Biochemist: The target is the damage-inducible protein DinB, with this sequence: MFQGSMPQLMAAYNQWQNQQVYAAAAQLSAEQLQAERGAFFGSIQRTLDHILWGDLIWLSRFTGEKLVSSPASEPLFTDFAQLHEARIAMDQRILHWADGLTFEWLQEPITWTSQMYGFTQTIPRWVQVQHLFNHQTHHRGQVGTLLKQLGVDVGITDIPMLPMLNEV

The starting design is an 83-residue minibinder: SKKQLRFSRLALRVFAKMYRVAEENGDKELMESSERAFEAILRVGDPDAPVVVTLRSGGEEVEFSAENLEELAEKVSAWLDRK

Computed backbone of the complex, before any changes:
Amino acid sequence: MFQGSMPQLMAAYNQWQNQQVYAAAAQLSAEQLQAERGAFFGSIQRTLDHILWGDLIWLSRFTGEKLVSSPASEPLFTDFAQLHEARIAMDQRILHWADGLTFEWLQEPITWTSQMYGFTQTIPRWVQVQHLFNHQTHHRGQVGTLLKQLGVDVGITDIPMLPMLNEV
Amino acid sequence: SKKQLRFSRLALRVFAKMYRVAEENGDKELMESSERAFEAILRVGDPDAPVVVTLRSGGEEVEFSAENLEELAEKVSAWLDRK
């Protein structure tokens, strides 16, 4: 039975979902991945790239390390294979990071400024942590729709179906 | 900025390659040292600044010193390619 924290659960779920989404996306040609389809970030590949960019931004806020940042209008990668490789590595980093979180740290207030929206607020750290995972899920939903329109299914998305939760 | 984008791209490419080689080889030493190397790169945060990282594999420990992140990426990639 799973005995971990909510961040550990969500890190594992996001890895599982990213594995499914990238496996589905890998069935497409570079042209299909890059084609403008009217999504918020245009294409499947640009949306997946944005998810990775979001990870860098939010993780830097949690760790206090210098931010690896880029303008939201420019992709981190133009090559899908490189993007996929970076996604795999980042998922493992997020799993490792989540293993190190404590309940006390998650309850601590943090004051932060949104450069995108120009406001400052103070909230518990767990709200930002939840947003990292929610941001991934939100945009994976956009990708899943685009993939389905191309005849490619991403599989099961329900959190309770995460394989590690169903092991006895 | 263009500088931050170049840093992000180089840093992620180096990390992804370190991780991939470590995973493909089942190399726990390389996996753990790659995490530390990535943290060191992120602390520098400047693709044009000197950077030093240490990687471990098979009981070997190698220190990479470079004048900038592109040079570091080339040195580390060449070493990884021999794995």
């Amino acid at each position: 039975m799973f005995q971990g924290s909510m961040p550990q659960l969500m890190a594992a779920y996001n890895q599982w979902q990213n594995q499914q989404v990238y496996a589905a996306a890998a069935q497409l040609s570079a042209e299909q991945l890059q084609a403008e389809r009217g999504a918020f970030f245009g294409s499947i590949q640009r949306t997946l790239d944005h998810i990775l960019w979001g990870d860098l931004i939010w993780l830097s806020r949690f760790t206090g390390e210098k931010l690896v940042s880029s303008p939201a209008s420019e992709p981190l990668f133009t090559d899908f294979a490189q993007l996929h490789e970076a996604r795999i590595a980042m998922d493992q980093r997020i799993l490792h990071w989540a293993d190190g979180l404590t309940f006390e740290w998650l309850q601590e207030p943090i004051t932060w400024t949104s450069q995108m929206y120009g406001f400052t607020q103070t909230i518990p750290r767990w709200v930002q942590v939840q947003h990292l995972f929610n941001h991934q899920t939100h945009h994976r939903g956009q990708v899943g729709t685009l993939l389905k329109q191309l005849g490619v299914d991403v599989g099961i998305t329900d959190i309770p179906m995460l394989p590690m939760l169903n092991e006895v | 900025s263009k500088k931050q984008l170049r840093f992000s791209r180089l840093a992620l490419r180096v990390f992804a390659k370190m991780y991939r080689v470590a995973e493909e080889n089942g190399d726990k030493e390389l996996m753990e040292s790659s995490e530390r190397a990535f943290e060191a790169i992120l602390r520098v945060g400047d693709p044009d600044a000197p950077v030093v990282v240490t990687l471990r594999s098979g009981g070997e420990e190698v220190e990479f010193s470079a004048e900038n992140l592109e040079e570091l990426a080339e040195k580390v990639s060449a070493w990884l390619d021999r794995k």

How does it sit?

Structural biologist: All structures and binding verdicts here are computed, not measured. The binder's first helix makes most contacts, running from a target loop around Val68 and Leu76 to a target helix bearing Glu85 and Arg93. Its second helix also reaches that arginine. Each variant is compared with the template, the best design so far.

Biochemist: In the first helix, Gln4 hydrogen-bonds to target Ser69 and Ala16 rests against target Glu85. Is Gln4→His with Ala16→Phe predicted to bind more strongly?

Structural biologist: No, far more weakly, with no reliable pose. Phenylalanine may crowd the target helix, but either replacement could be responsible.

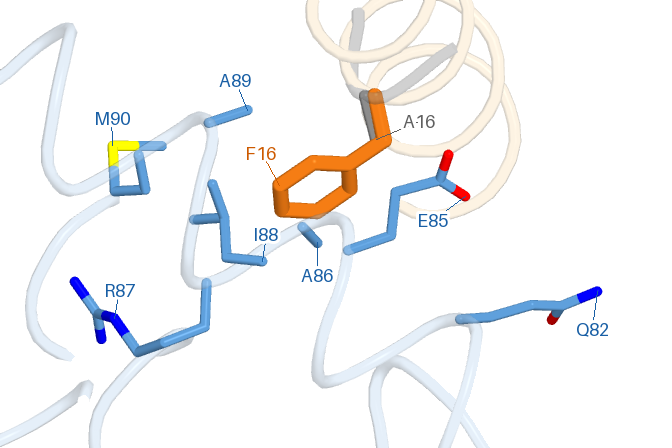
Ala16→Phe overlaid on the template's pose near target Glu85 and Ala89, with the old side chain gray, the new orange and target residues blue. The close-ups each come from a single predicted structure, whose polar contacts are dashed; the text follows the consensus of the predictions, so the two can differ.

Biochemist: Gly45, in a binder loop, grazes target Lys66. True or false: Gly45→Leu would boost affinity.

Structural biologist: False; predicted affinity goes down. Leucine lies against that lysine, but binder Leu5 loses target Ser70. Replacing a flexible glycine may shift the binder's seating.

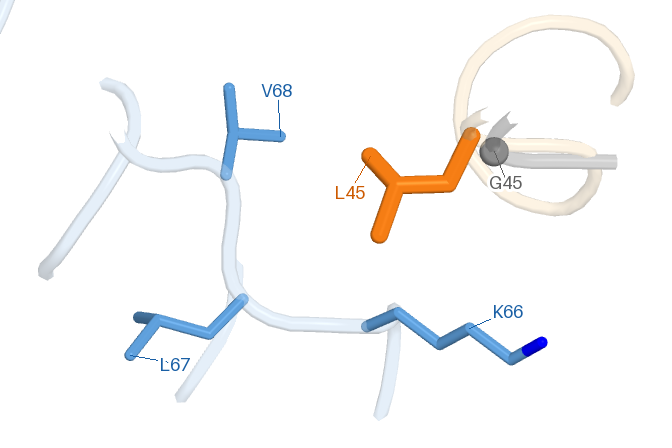
Gly45→Leu beside target Lys66, Leu67 and Val68.

Biochemist: Leu12, midway along the first helix, contacts target Leu56 and Phe77. Should Leu12→Phe be considered a gain-of-binding variant?

Structural biologist: No, it is predicted to lose binding heavily, and cannot be placed confidently. This hydrophobic patch probably lacks room for a rigid ring.

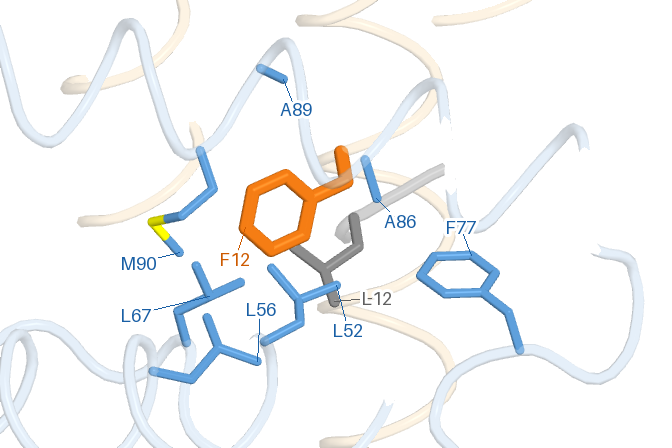
Leu12→Phe among target Leu52, Leu56 and Phe77.

Biochemist: Binder Arg9 hydrogen-bonds to the backbone of target Pro75 and Leu76, and leans on the latter. Would ordering Arg9→Val give me a better binder?

Structural biologist: No, a worse one is expected, with an uncertain pose. Valine is short and its side chain donates no hydrogen bonds, which may loosen the hold on that loop.

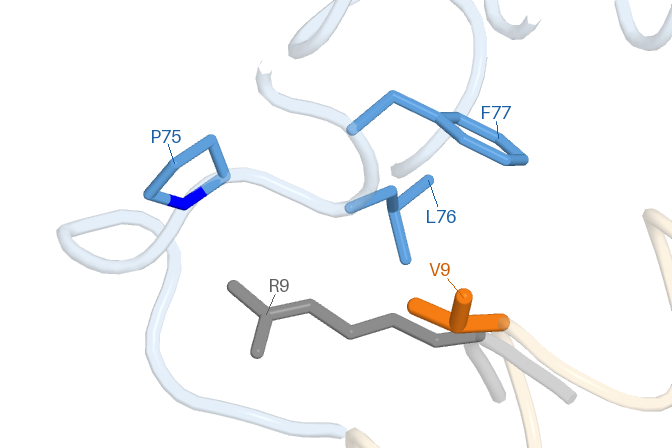
Arg9→Val near target Pro75, Leu76 and Phe77.

Biochemist: Binder Tyr19 touches target Ile88, Ala89 and Gln92, hydrogen-bonding to the last. Glu39, on the second helix, sits near the like-charged target Glu65. True or false: Tyr19→Phe with Glu39→Leu would outperform the template.

Structural biologist: False, it is predicted to underperform badly. The pair removes a hydroxyl and a charge, but without a dependable pose the cause is unclear.

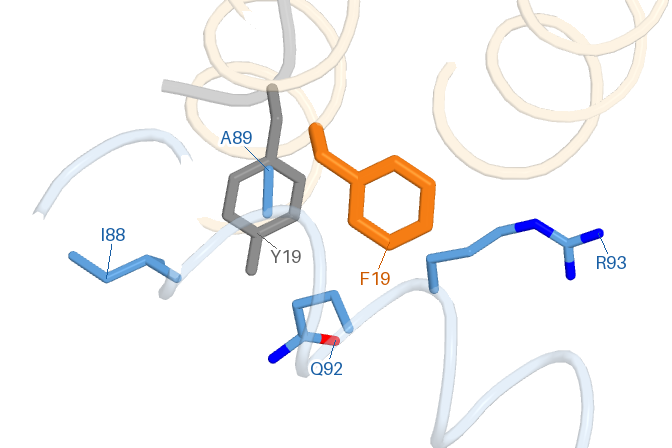
Tyr19→Phe near target Ile88, Ala89 and Gln92.

Biochemist: Leu5, early in the first helix, nestles against target Ser70, Glu74 and Leu76. Summarise the binding consequence of Leu5→Asn.

Structural biologist: Reduced binding is predicted, and no clear pose emerges. A polar amide is probably a poor partner for the target's leucine.

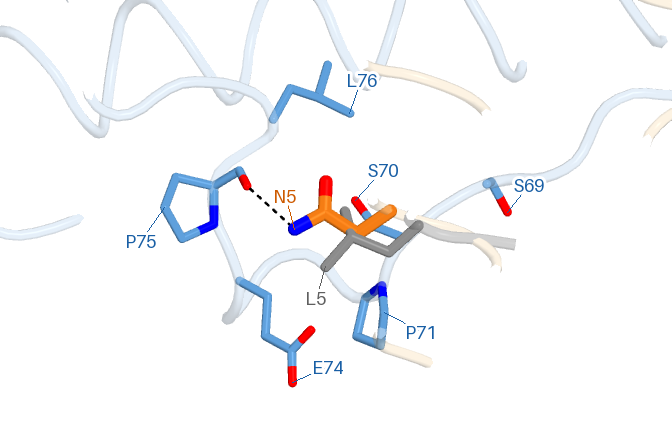
Leu5→Asn near target Ser70, Glu74 and Leu76.

Biochemist: Binder Arg20 lies against target Glu85 in a salt bridge. Is Arg20→Tyr predicted to bind more strongly?

Structural biologist: No, it appears to bind more weakly. Its placement is uncertain, but a neutral ring plausibly suits that acidic neighbour less well.

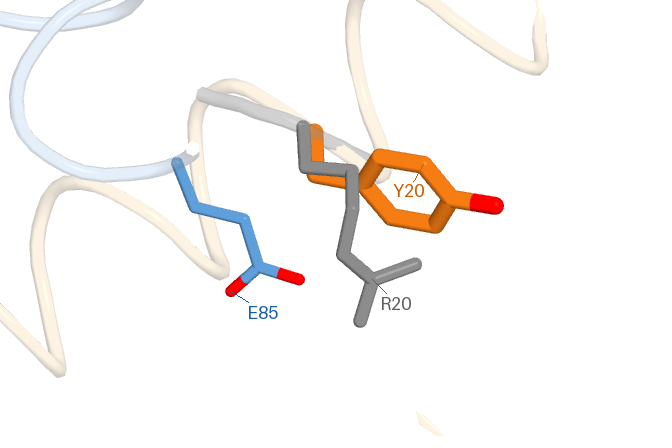
Arg20→Tyr beside target Glu85.

Biochemist: True or false: Arg20→Lys, at that same salt bridge, would boost affinity.

Structural biologist: False; computed affinity stays about level, so the template stands. Lysine only brushes target Glu85, while binder Gln4 and Ser8 gain contacts with target Val68, and binder Leu42 with target Leu67. Those contacts, or the retained positive charge, may compensate.

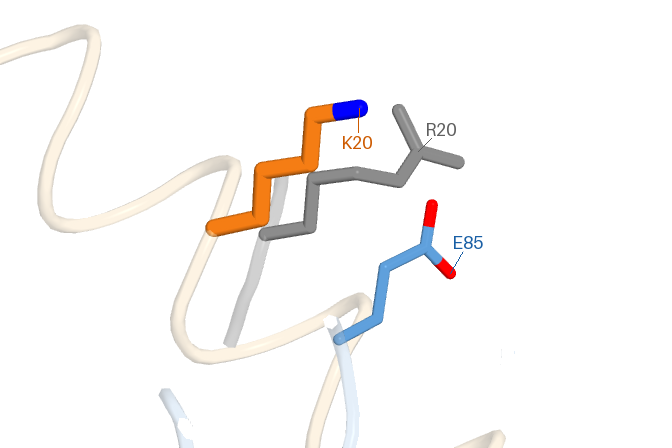
Arg20→Lys beside target Glu85.

Biochemist: Binder Ser1 skims target Pro71, and Leu5 still meets target Ser70, Glu74 and Leu76. Does Ser1→Thr with Leu5→Val count as a gain of binding?

Structural biologist: No, it loses binding in the prediction. Thr1 finds no stable partner and Val5 meets target Ala72 instead, though binder Leu12 gains target Leu52. Valine may be too short for leucine's contacts, but its effect is not isolated.

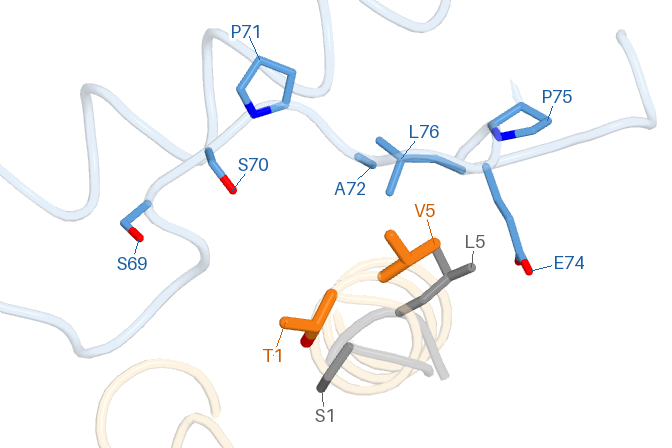
Leu5→Val and Ser1→Thr near target Pro71, Ala72 and Leu76.

Biochemist: Back to binder Arg9, which holds the backbone of target Pro75 and Leu76. Would Arg9→Tyr give me a better binder?

Structural biologist: No, a much worse one is predicted, with no trustworthy pose. A stiff ring probably cannot follow the loop as a flexible chain can.

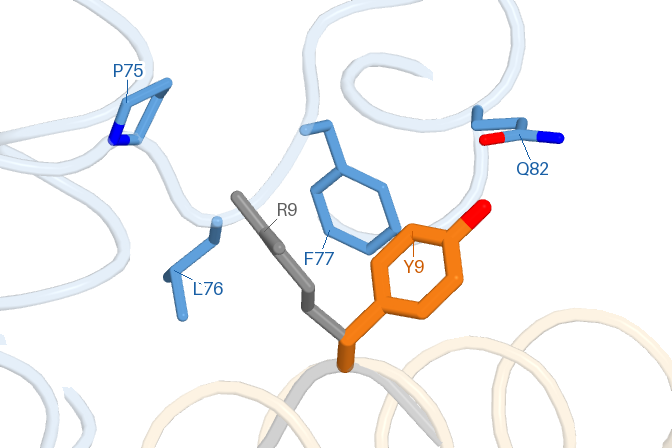
Arg9→Tyr overlaid on the template's pose near target Pro75, Leu76 and Phe77.

Biochemist: Glu35, on the binder's second helix, has no steady target contact. True or false: Glu35→Phe would outperform the template.

Structural biologist: True, by a wide predicted margin, and it becomes the template. Phe35 settles against target Gln92, Arg93 and His96, and binder Phe38 gains target Met90. These polar target side chains offer flat faces and aliphatic stems, so the ring likely buries surface that glutamate leaves unused.

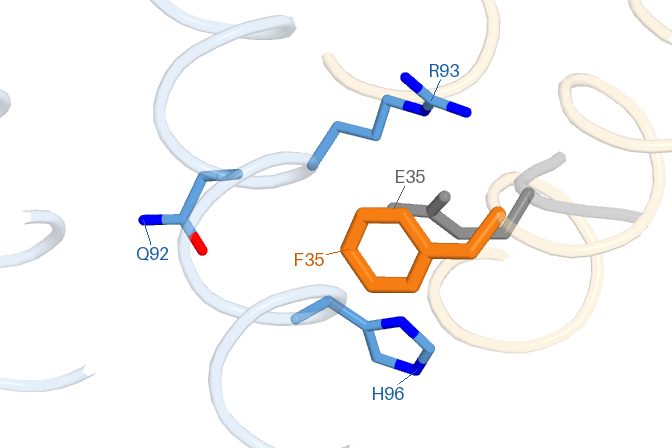
Glu35→Phe beside target Gln92, Arg93 and His96.

Biochemist: Binder Ala16 rests on target Glu85. Summarise what Ala16→Gly does to binding.

Structural biologist: Sharply reduced binding is predicted. Glycine hardly reaches target Glu85 and Ala89, although binder Glu39 gains a salt bridge to target Arg93. Losing the methyl probably leaves a gap and destabilises the helix.

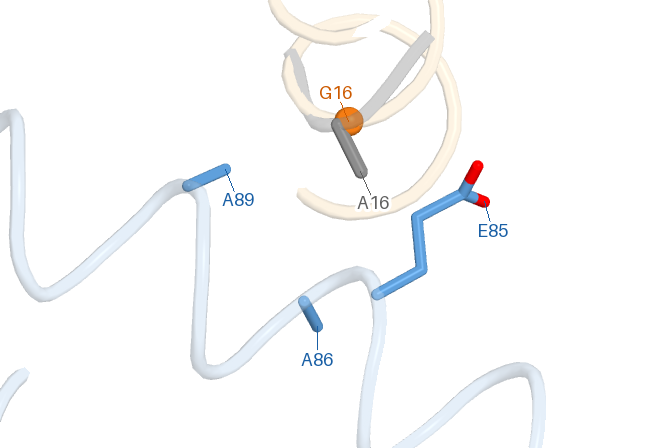
Ala16→Gly near target Glu85, Ala86 and Ala89.

Biochemist: In the first helix, Ser8 lightly touches target Leu56 and Leu76, and Arg13 lies on target Phe77. Is Ser8→Ala with Arg13→Thr predicted to bind more strongly?

Structural biologist: Yes, it appears stronger, and both replacements enter the template. Ala8 contacts target Trp53, while Thr13 only grazes target Phe77. Alanine favors helices and may suit these nonpolar surroundings, but the credit belongs to the pair.

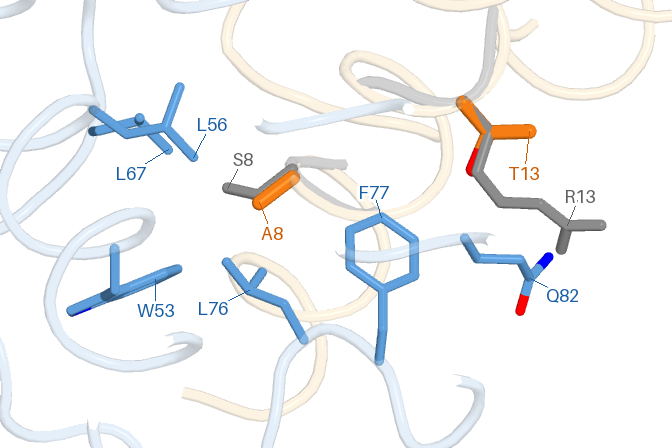
Ser8→Ala and Arg13→Thr near target Trp53, Leu56 and Phe77.

Biochemist: Binder Arg9 now adds a salt bridge with target Glu74 to its loop contacts, and binder Glu39 just reaches target Arg93. True or false: Arg9→Met with Glu39→Asp would boost affinity.

Structural biologist: False; modelled affinity stays roughly level, and neither is kept. Met9 lies on target Phe77, Asp39 forms a salt bridge with target Arg93, and binder Gln4 hydrogen-bonds to target Val68. However, binder Leu12 loses target Leu76, and binder Arg20 loses its salt bridge. Gains and losses may cancel.

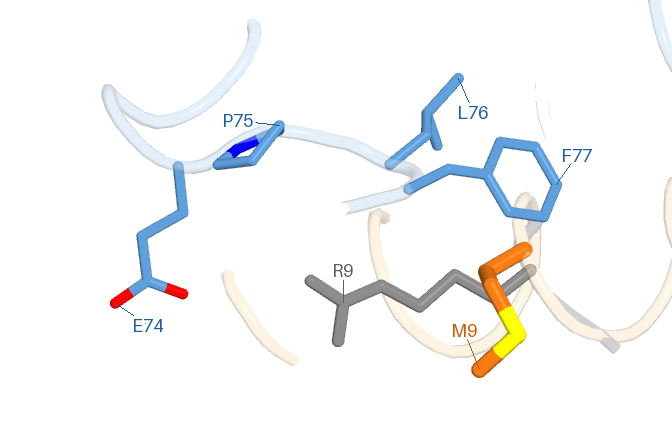
Arg9→Met near target Glu74, Leu76 and Phe77.

Biochemist: So Arg9 keeps those loop contacts, while binder Leu42 rests against target Glu65. Should Arg9→Glu with Leu42→Tyr be considered a gain-of-binding variant?

Structural biologist: No, the predicted loss is large and the pose unresolved. Glutamate may repel target Glu74, though the bulkier tyrosine could also contribute.

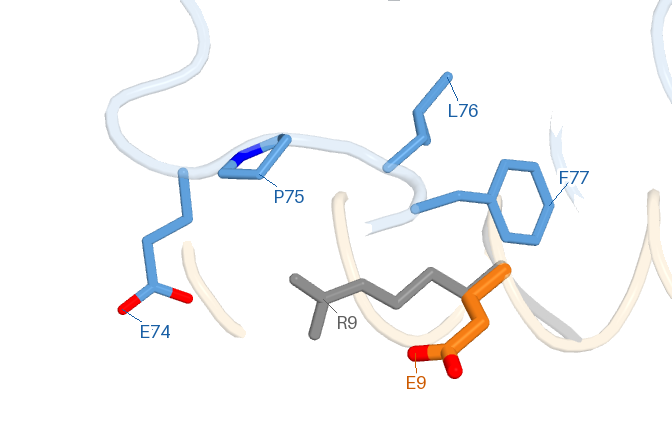
Arg9→Glu overlaid on the template's pose near target Glu74, Pro75 and Leu76.

Biochemist: Binder Phe7 contacts target Leu67, and binder Tyr19 covers target Ile88, Ala89 and Gln92. Would ordering Phe7→Leu with Tyr19→Val give me a better binder?

Structural biologist: Yes, a better one is predicted, and it becomes the template. Leu7 scarcely meets target Leu67, and Val19 retains target Ala89 and Gln92. Binder Gln4 gains a hydrogen bond to the backbone of target Val68, binder Glu23 gains one to target Gln92, and binder Phe38 reaches target Leu56. Smaller side chains may let their neighbours settle closer, though neither replacement is tested alone.

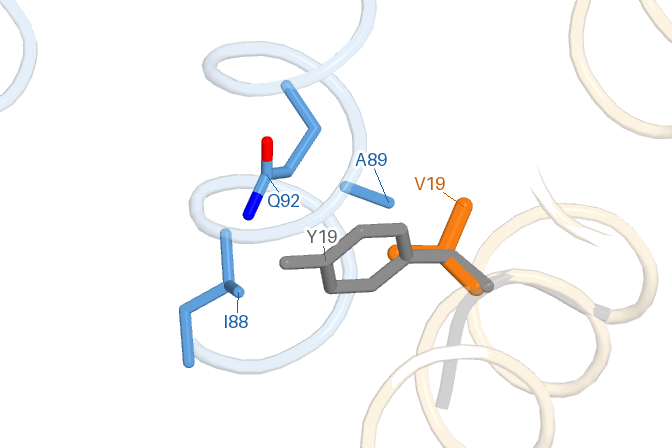
Tyr19→Val near target Ile88, Ala89 and Gln92.

Biochemist: Which design ranks best overall?

Structural biologist: That one, predicted to bind far better than the start, with a confident interface. It carries Phe7→Leu, Ser8→Ala, Arg13→Thr, Tyr19→Val and Glu35→Phe: SKKQLRLARLALTVFAKMVRVAEENGDKELMESSFRAFEAILRVGDPDAPVVVTLRSGGEEVEFSAENLEELAEKVSAWLDRK

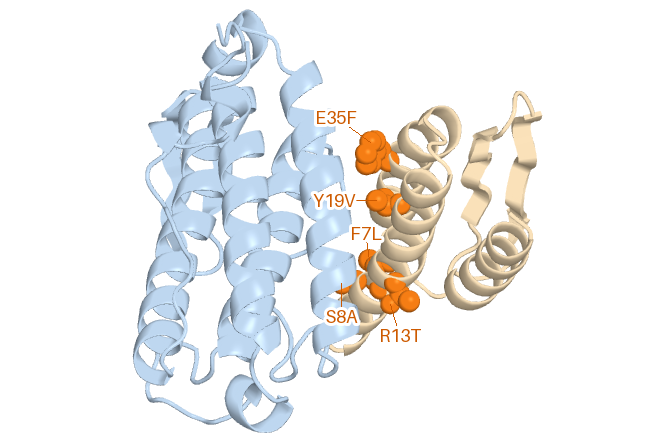
The final complex, with the target pale blue, the binder pale orange and side chains that differ from the start as orange spheres.

Biochemist: What does this target want from a binder?

Structural biologist: The predictions favor a closely fitted, largely nonpolar face on the first helix: Leu5 against the target loop, Leu12 in the hydrophobic patch, and Phe15 and a small Ala16 against the target helix. On the second helix, they favor an aromatic ring at position 35 against target Gln92, Arg93 and His96, alongside binder Phe38.

Binder position 9 seems to need a long, flexible side chain such as arginine, and position 20 a positive charge near target Glu85. Smaller residues are favored as pairs at binder positions 8 and 13, and at 7 and 19. In the binder, the predictions argue against rings at 9, 12 or 20, valine and possibly negative charge at 9, asparagine at 5, glycine at 16 and leucine at 45.